# Mutating a nanobody against a bacterial HPt domain-containing protein

The target is an HPt domain-containing protein from bacteria.

Target sequence: MSEGNELIDMEEILEIMDNDLELINECFQDFMNEYPQMLKNIQNAILSGDAKGLDSHAHKLKGSLRYLAASKTADIASKLEYKGKTGELEGTESILETLSESCEKLKVFMNAYKS

Starting nanobody, numbered sequentially along the chain: EVQLVESGGGLVQAGGSLRLSCAASGRTDEIYRMGWFRQAPGKERTFVARIFLRYDRPYYADSVKGRFTISRDNAKNTVYLQMNSLKPEDTAIYYCAARALPGSRGLAYYWGQGTQVTVSS

A model of the two together, with the target as the first chain:
């Protein structure tokens, strides 16, 4: 029995989802389907210098990650959210690269997950 | 930081219906589920119904299944409890509750002030 995957706190997600395994699986499927477009929206905001869009799109991704108890990945998204709030877009491409890698690791975990 | 205001309580005959409302205000963007609890005189507060806001997924106590329906406004800041086929044992103060997503302090609960429902025989 695997326990304590650093990317998702399974005890916490069970608490969040009231032990509803079907809901957890639905949340995993929704995230896997949605995150690529969320990352693209963030990238487009960075490329166009759209600080408000960066703030908004990073905030949405952070919220989804918090539903999944994926706090480490949510912290990465929070850095982009903060950059959007302050308008200081320097370094955002490197942060986005790290965020994208972390989301891919989440996808691998979710595909391997057995309820 | 989150304020919940219930309304819709009152006096109703057994077999009748009432609809309770709960309006949330403040920092509502972190609220992921809302629900209803009730407290009869001299008893502990007990669960009635809750709904996960993002997935519109309702849950009910066994004592109210088939009679009560929890739902939400499309605007996402108000939840409702439709109570049908009311019985005298449904008499209680009904409290709205909300739960926030985890943060540095963990999961937080918010409670309303309550609204009285009285079901006469």
């Amino acid at each position: 029995m695997s326990e304590g995957n650093e990317l998702i706190d399974m005890e916490e997600i069970l608490e969040i989802m009231d032990n509803d395994l079907e809901l957890i699986n639905e949340c995993f499927q929704d995230f896997m389907n949605e995150y690529p477009q969320m990352l693209k929206n963030i990238q487009n905001a960075i490329l166009s210098g759209d600080a408000k869009g960066l703030d908004s799109h990073a905030h949405k991704l952070k919220g989804s990650l918090r539903y999944l108890a994926a706090s480490k990945t949510a912290d990465i998204a929070s850095k982009l959210e903060y950059k959007g709030k302050t308008g200081e877009l320097e370094g955002t491409e490197s942060i986005l690269e790290t965020l994208s890698e972390s989301c891919e690791k989440l996808k691998v975990f979710m595909n391997a997950y057995k309820s | 930081e989150v304020q919940l205001v219930e309304s819709g309580g009152g006096l109703v005959q057994a077999g009748g219906s009432l609809r309770l409302s709960c309006a949330a205000s403040g920092r509502t963007d972190e609220i992921y589920r809302m629900g209803w609890f009730r407290q009869a005189p001299g008893k502990e507060r007990t669960f009635v119904a809750r709904i996960f806001l993002r997935y519109d997924r309702p849950y009910y106590a066994d004592s109210v299944k088939g009679r009560f329906t929890i739902s939400r406004d499309n605007a996402k800041n108000t939840v409702y409890l439709q109570m049908n086929s009311l019985k005298p044992e449904d008499t209680a103060i009904y409290y709205c509750a909300a739960r926030a997503l985890p943060g540095s302090r963990g999961l937080a609960y918010y409670w309303g002030q309550g609204t009285q429902v009285t079901v006469s025989s």

All structures and binding outcomes here are predictions from a modelled interface, not measurements.

## Variant 1: F52M/L101K/P102E

Binder F52 rests against target I16, M17, D18 and L23. Binder L101 contacts target R66 and Y67, while P102 meets target E12, I16 and R66. Is F52M/L101K/P102E predicted to harm or help the complex?

Result: Harm, so the starting design remains the running best. No reliable pose emerges. Losing an aromatic ring and putting charges at two nonpolar positions may spoil the packing.

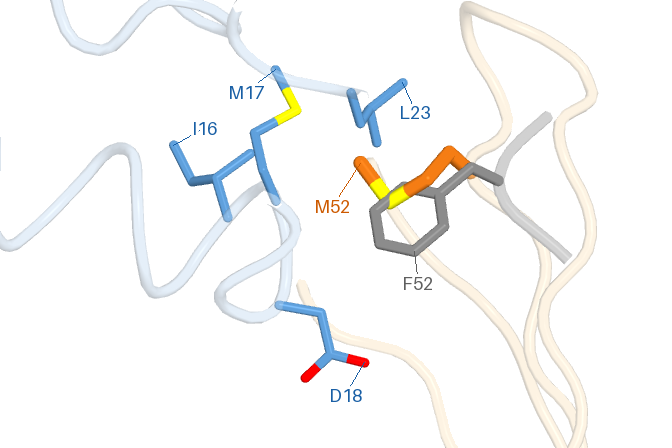
F52M, with the old side chain in gray, the new one in orange and target I16, M17, D18 and L23 in blue. Throughout, dashed lines are the polar contacts of just the one model drawn; the text follows the consensus of the predictions, so the two can differ.

## Variant 2: Y55V

In the binder's CDR2, Y55 lies against target L23 and C27. Does Y55V reduce predicted affinity?

Result: No, it raises it, and Y55V is carried forward. V55 contacts target E26 and C27, and binder R57 reaches target E22, although salt bridges to target R66 and E15 disappear. A compact side chain may let the loop settle better against this helix.

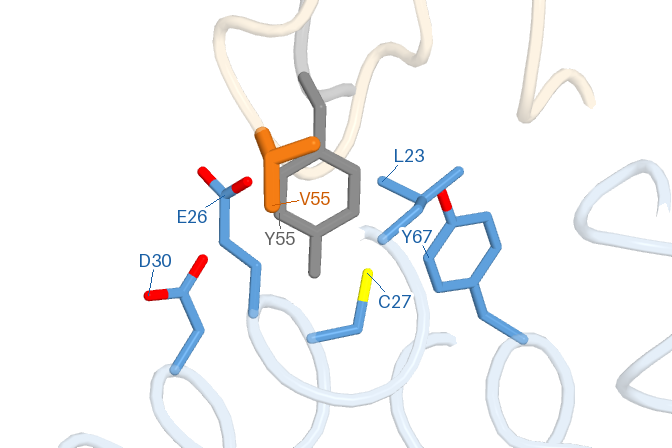
Y55V beside target L23, E26, C27, D30 and Y67.

## Variant 3: S104P/A108Y

In the binder's CDR3, S104 grazes target R66 and A108 has no lasting contact. Which direction does predicted binding move with S104P/A108Y?

Result: Downward, and the running best stands. Neither new residue engages the target steadily. Binder R54 trades packing against target S64 for a salt bridge to target D30, and binder L101 loses its packing against target R66, suggesting an indirect shift in fit.

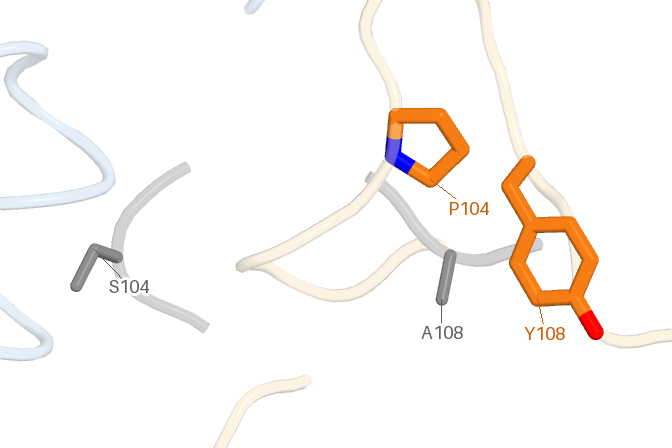
S104P/A108Y, with the old binder laid onto the new pose and no target residue close enough to draw.

## Variant 4: Y32T/G103E/Y109I

Binder Y32, in CDR1, leans on target I16 and Y67. Binder G103 hydrogen-bonds through its backbone to target R66, and Y109 has no stable partner. True or false: Y32T/G103E/Y109I would boost predicted affinity.

Result: False; it goes down. T32 still touches target Y67 and adds a backbone hydrogen bond there, but leaves target I16. Binder L101 also loses target Y67. Threonine may be too short to span this patch, though the other mutations could contribute.

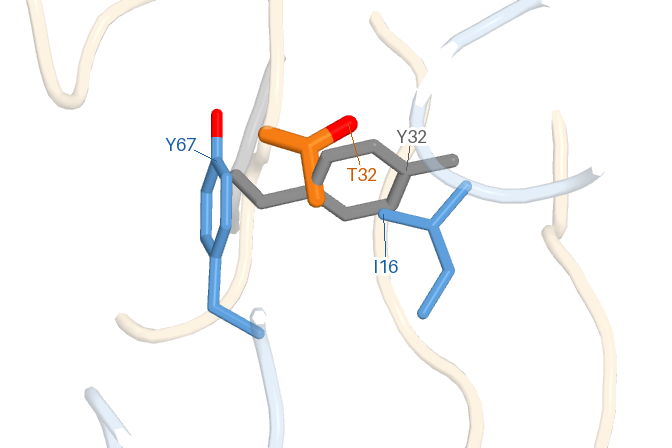
Y32T with target I16 and Y67.

## Variant 5: R33A/P102D/L107T

Binder R33 forms a salt bridge with target D18. Binder P102 only brushes target R66, as L107 does target E15 and I16. Is R33A/P102D/L107T harmful or helpful to the modelled complex?

Result: Helpful, and all three join the running best. The new residues make little contact, so the benefit may be indirect. Binder E30 and R50 gain salt bridges to target R66 and D20 respectively, and binder F52 reaches target C27, while Y59 loses its hydrogen bond to target D20.

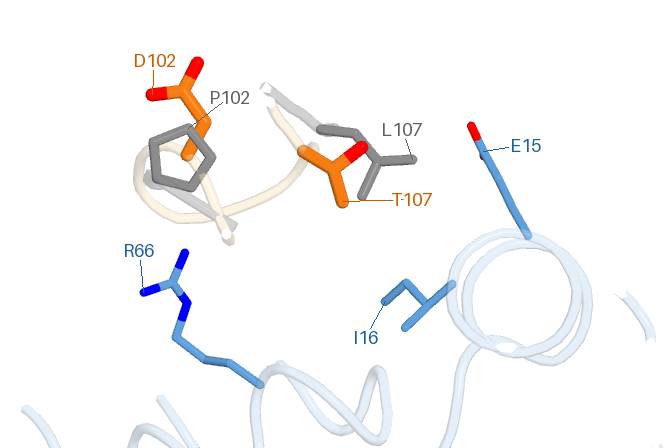
L107T and P102D near target E15, I16 and R66.

## Variant 6: P58T/A100S/S104P/A108Y

Binder P58, A100 and A108 have no persistent contacts, and S104 skims target R66. Does P58T/A100S/S104P/A108Y reduce computed affinity?

Result: No, it raises it, and all four are kept. None holds the target directly, but binder F52 regains target D18, Y59 recovers its bond to target D20, and R105 meets target I16. Loop shape may be responsible. S104P/A108Y loses in variant 3, so either the background matters or the accompanying mutations outweigh it.

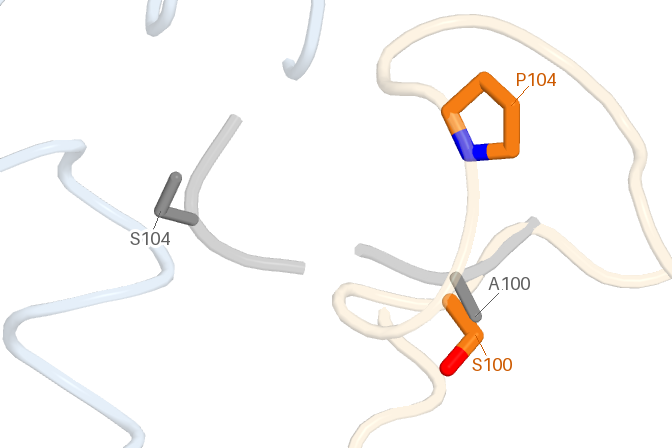
S104P and A100S, with the old binder laid onto the new pose and no target residue within drawing range.

## Variant 7: Y32N/Y59R/L101P

Binder Y32 contacts target I16 and Y67, and Y59 hydrogen-bonds to target D20. Binder L101 holds target R66 through packing and a backbone hydrogen bond. Which direction does predicted binding move with Y32N/Y59R/L101P?

Result: Sharply downward, with no dependable pose. Asparagine offers less packing surface than tyrosine, and proline restricts the backbone and lacks an amide hydrogen. Either could matter, but the three mutations cannot be separated.

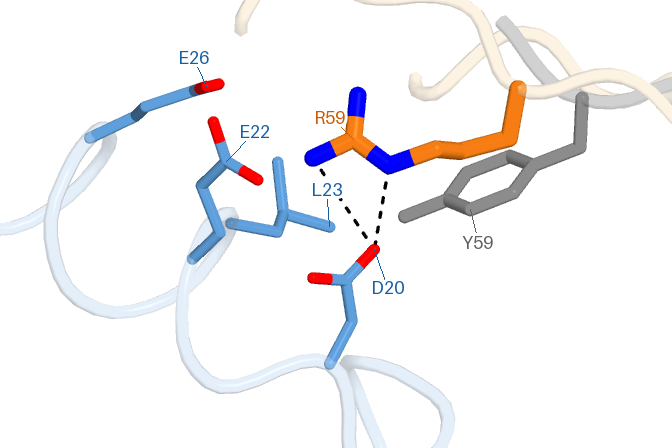
Y59R with target D20, E22, L23 and E26.

## Variant 8: Y32F/V55A

Binder Y32 sits against target I16 and Y67, and V55 against target E26, C27 and D30. True or false: Y32F/V55A would boost modelled affinity.

Result: False; it falls a long way. F32 keeps the same partners, whereas A55 only grazes target L23 and E26. Alanine is probably too small to fill valine's place, although losing the tyrosine hydroxyl may also cost something.

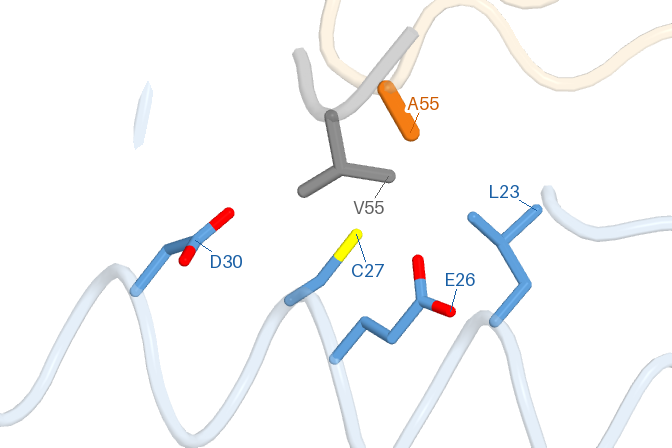
V55A facing target L23, E26, C27 and D30.

## Variant 9: Y32L/R54N/Y59N

Binder R54 hydrogen-bonds to target S64 and the backbone of target G63, and lies against target Y67. Binder Y32 touches target I16 and Y67, while Y59 bonds to target D20. Is Y32L/R54N/Y59N expected to harm or help the complex?

Result: Harm, by a large margin. The binder cannot be placed with confidence. Three shorter side chains plausibly leave several parts of the site out of reach at once.

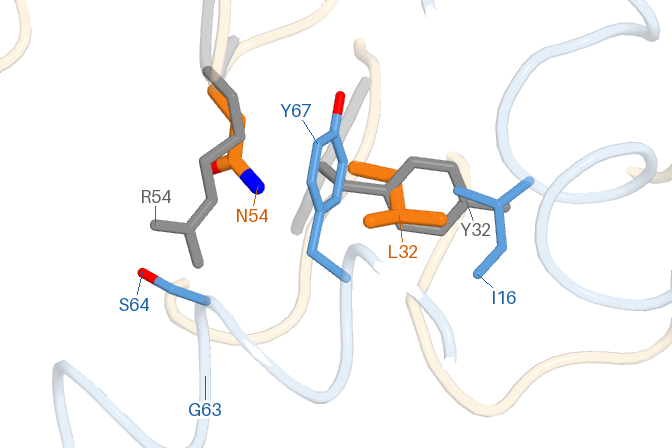
R54N and Y32L laid onto the earlier design's pose, with target I16, G63, S64 and Y67.

## Variant 10: R54K/D56G

Binder R54 engages target G63, S64 and Y67, while its CDR2 neighbour D56 has no regular contact. Does R54K/D56G reduce predicted affinity?

Result: No, it raises it, and this becomes the running best. K54 gives up the hydrogen bonds but lies against target D30 and Y67, forming a salt bridge with the aspartate. Lysine may fit this gap well. Alternatively, G56 may help by freeing the turn or removing a negative charge near an acidic surface.

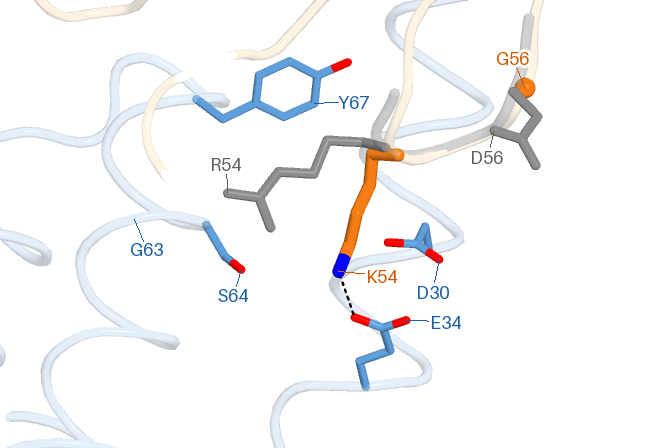
R54K/D56G with target D30, E34, G63, S64 and Y67.

## Variant 11: Y32M

Binder Y32 still spans target I16 and Y67. Which direction does computed binding move with Y32M?

Result: Steeply downward. M32 keeps both partners and adds a backbone hydrogen bond to target Y67, and binder K54 gains a hydrogen bond to target S64. The contacts do not explain the loss. This lone mutation suggests that flexible methionine cannot replace tyrosine's rigid ring or its hydroxyl.

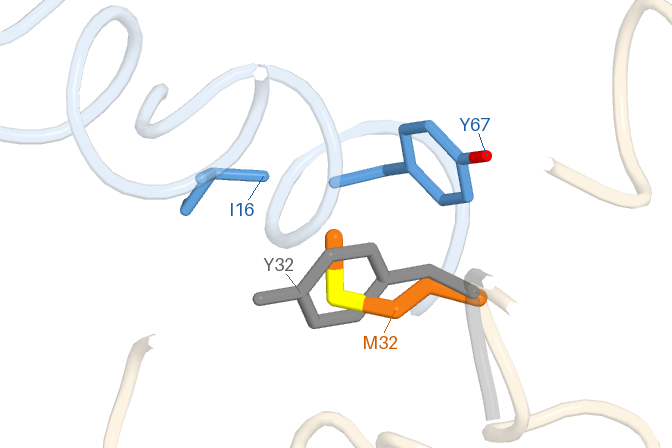
Y32M against target I16 and Y67.

## Variant 12: K54R/V55I/P104S

Binder K54 contacts target D30 and Y67, V55 touches target C27 and D30, and P104 has no steady partner. True or false: K54R/V55I/P104S would boost predicted affinity.

Result: False; it goes down. R54 keeps the salt bridge to target D30 and bonds to target S64, while I55 adds target L23 and E26. More contacts do not guarantee a better fit, and the cause of this loss is unclear.

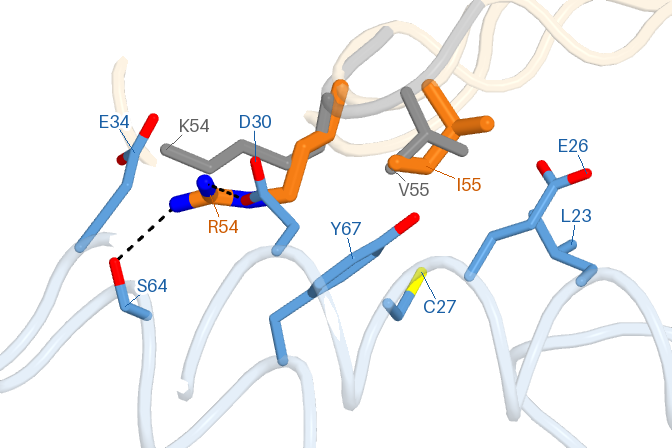
K54R and V55I with target L23, E26, C27, D30, E34, S64 and Y67.

## Variant 13: F52M/L101T/R105K

Binder F52 covers target M17, D18 and L23, and L101 holds target R66. Binder R105 pairs with target E12 and lies along target E15 and I16, close to the like charge of target R66. Is F52M/L101T/R105K harmful or helpful to the modelled complex?

Result: Very harmful. M52 keeps only target L23. T101 touches target R66 and Y67 without the backbone hydrogen bond, and K105 touches target E12 and I16 without the salt bridge. These losses may add up.

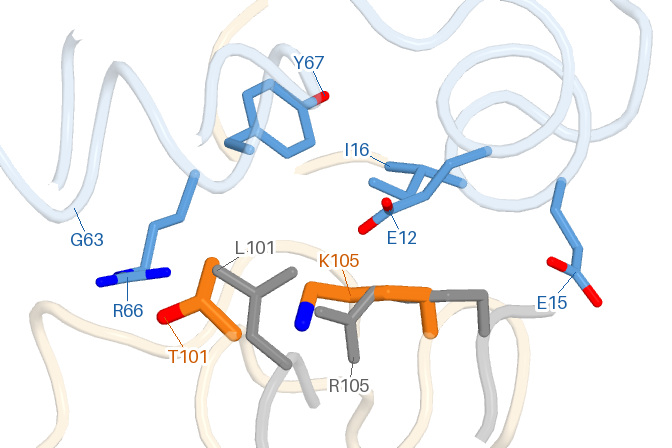
R105K and L101T with target E12, E15, I16, G63, R66 and Y67.

## Variant 14: R50N/F52Y/R99K/R105W

Binder R50 and R99 both form salt bridges with target D18. Binder F52 contacts target M17, D18 and L23, and R105 meets target E12, E15 and I16. Does R50N/F52Y/R99K/R105W reduce expected affinity?

Result: Yes, it reduces it. K99 keeps its bridge and Y52 hydrogen-bonds to target D18, but N50 disengages and Y52 misses target M17. W105 preserves packing yet cannot form a salt bridge with target E12. Removing two positive charges probably suits this acidic surface poorly.

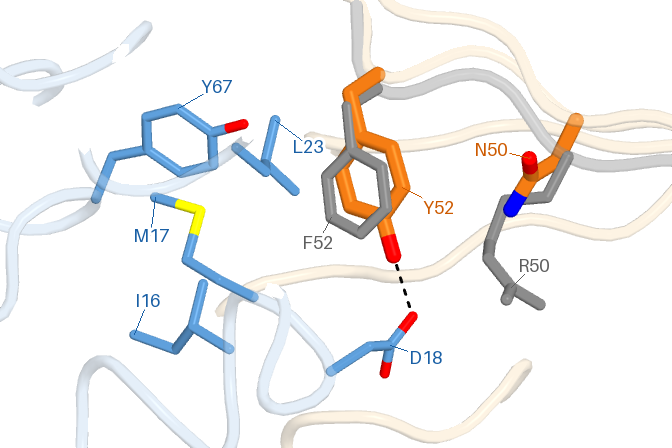
F52Y and R50N near target I16, M17, D18, L23 and Y67.

## Variant 15: L101Y

Binder L101 rests on target R66 and makes a backbone hydrogen bond to it. Which direction does predicted binding move with L101Y?

Result: Far downward. Y101 contacts target R66 and Y67 and bonds to the backbone of target G63, but the original hydrogen bond is gone. The bulky ring may displace the CDR3 backbone.

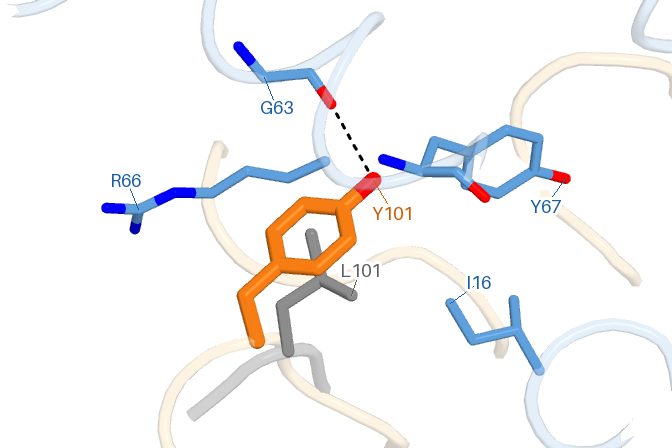
L101Y among target I16, G63, R66 and Y67.

## Variant 16: Y32I/K54Q

Binder Y32 touches target I16 and Y67. Binder K54 also touches target Y67 and forms a salt bridge with target D30. True or false: Y32I/K54Q would boost computed affinity.

Result: False; it drops sharply. I32 keeps both partners, neutral Q54 replaces the bridge with a hydrogen bond, and binder L101 loses its backbone bond to target R66. The missing ring and the missing charge are both plausible causes.

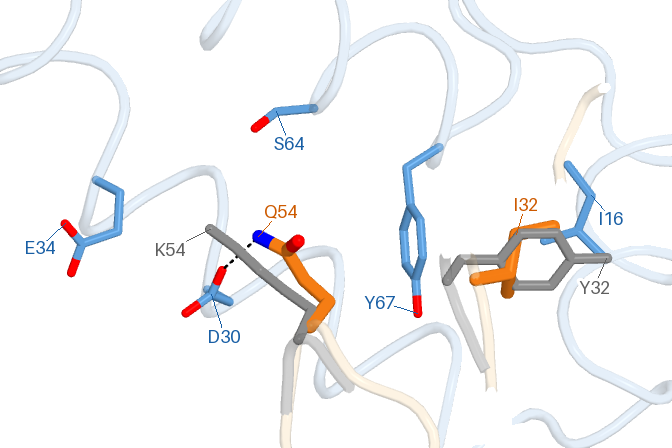
K54Q and Y32I with target I16, D30, E34, S64 and Y67.

## Variant 17: Y32F/V55I/T58P

Binder Y32 meets target I16 and Y67, V55 meets target C27 and D30, and T58 has no lasting contact. Is Y32F/V55I/T58P predicted to harm or help the complex?

Result: Harm. F32 keeps its partners and I55 adds target L23 and E26. However, binder K54 loses packing against target D30, and Y59 its bond to target D20. Isoleucine or proline may shift CDR2, and the lost hydroxyl may also count.

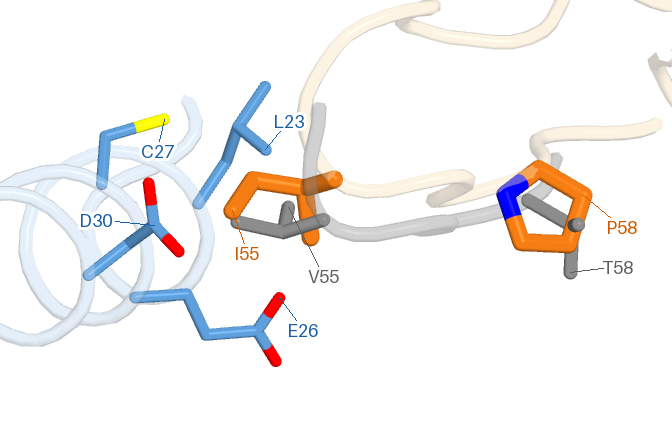
V55I and T58P beside target L23, E26, C27 and D30.

## Variant 18: Y32Q/F52W/K54G/R57I

Binder R57 forms salt bridges with target D20, E22 and E26 and lies over target L23. Binder Y32, F52 and K54 together cover target I16, M17, D18, L23, D30 and Y67. Does Y32Q/F52W/K54G/R57I reduce predicted affinity?

Result: Yes, greatly, and no trustworthy pose remains. Stripping two positive charges while changing two aromatic contacts probably removes too much of the interface.

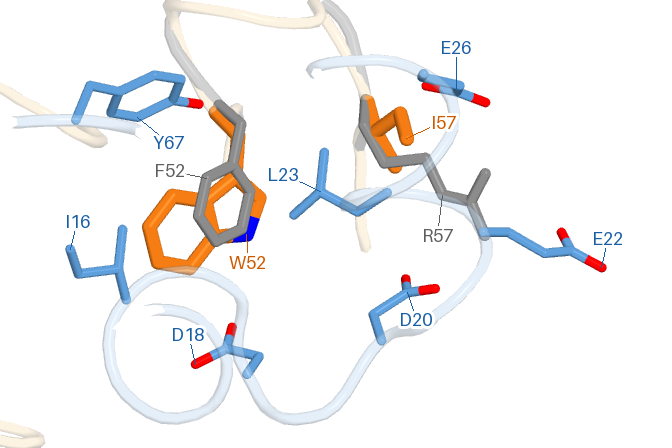
F52W and R57I laid onto the earlier design's pose, with target I16, D18, D20, E22, L23, E26 and Y67.

## Variant 19: F52M

Binder F52 nestles against target M17, D18 and L23. Which direction does modelled binding move with F52M alone?

Result: Sharply downward. M52 retains only target L23, and binder K54 loses packing against target D30. The flat ring appears to cover a patch that methionine cannot, which may also contribute to the losses in variants 1 and 13.

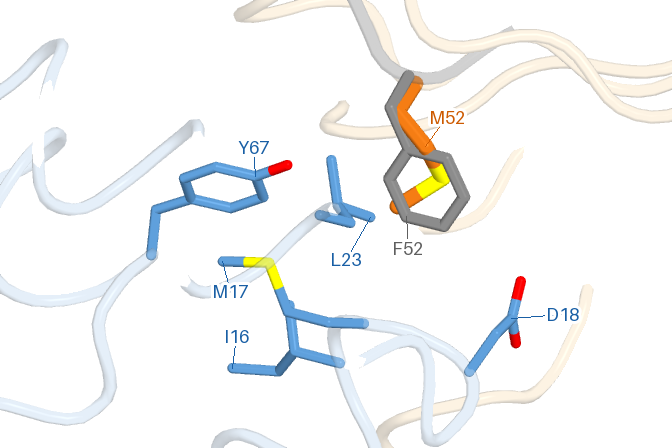
F52M with target I16, M17, D18, L23 and Y67.

## The final design

The overall best is variant 10, predicted to bind far better than the start, with a confidently modelled interface. It carries R33A/R54K/Y55V/D56G/P58T/A100S/P102D/S104P/L107T/A108Y.

Final sequence: EVQLVESGGGLVQAGGSLRLSCAASGRTDEIYAMGWFRQAPGKERTFVARIFLKVGRTYYADSVKGRFTISRDNAKNTVYLQMNSLKPEDTAIYYCAARSLDGPRGTYYYWGQGTQVTVSS

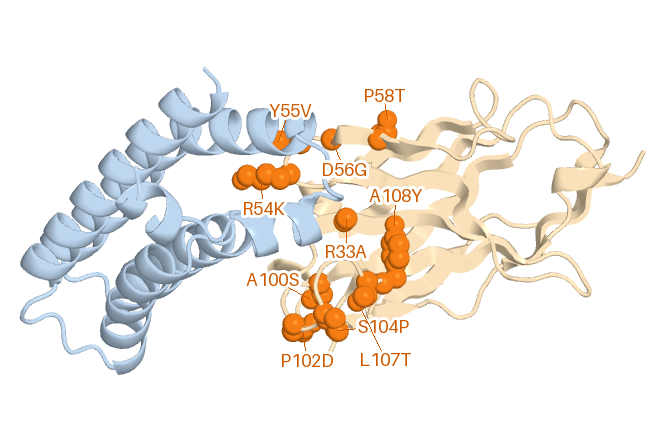
The final complex, with the target in pale blue, the binder in pale orange and side chains that differ from the start as orange spheres.

## What this target wants

The predictions favor positive side chains facing the target's acidic surface. Binder R50 and R99 pair with target D18, K54 with target D30, R105 with target E12, and R57 with target D20, E22 and E26. Further polar contacts link binder D29, E30 and Y59 to target H59, R66 and D20 respectively.

The clearest evidence, from single mutations, concerns shape. The predictions favor tyrosine at binder position 32 against target I16 and Y67, phenylalanine at 52 against target M17, D18 and L23, valine at 55 against target C27 and D30, and leucine at 101 with its backbone bonded to target R66.

They disfavor methionine at binder position 32 or 52 and tyrosine at 55 or 101. Combined mutations argue, less firmly, against other replacements of Y32, alanine or isoleucine at 55, and neutral residues at 50, 54, 57 or 105. Loop positions with little direct contact offer room for predicted gains, but their effects need checking in each combination.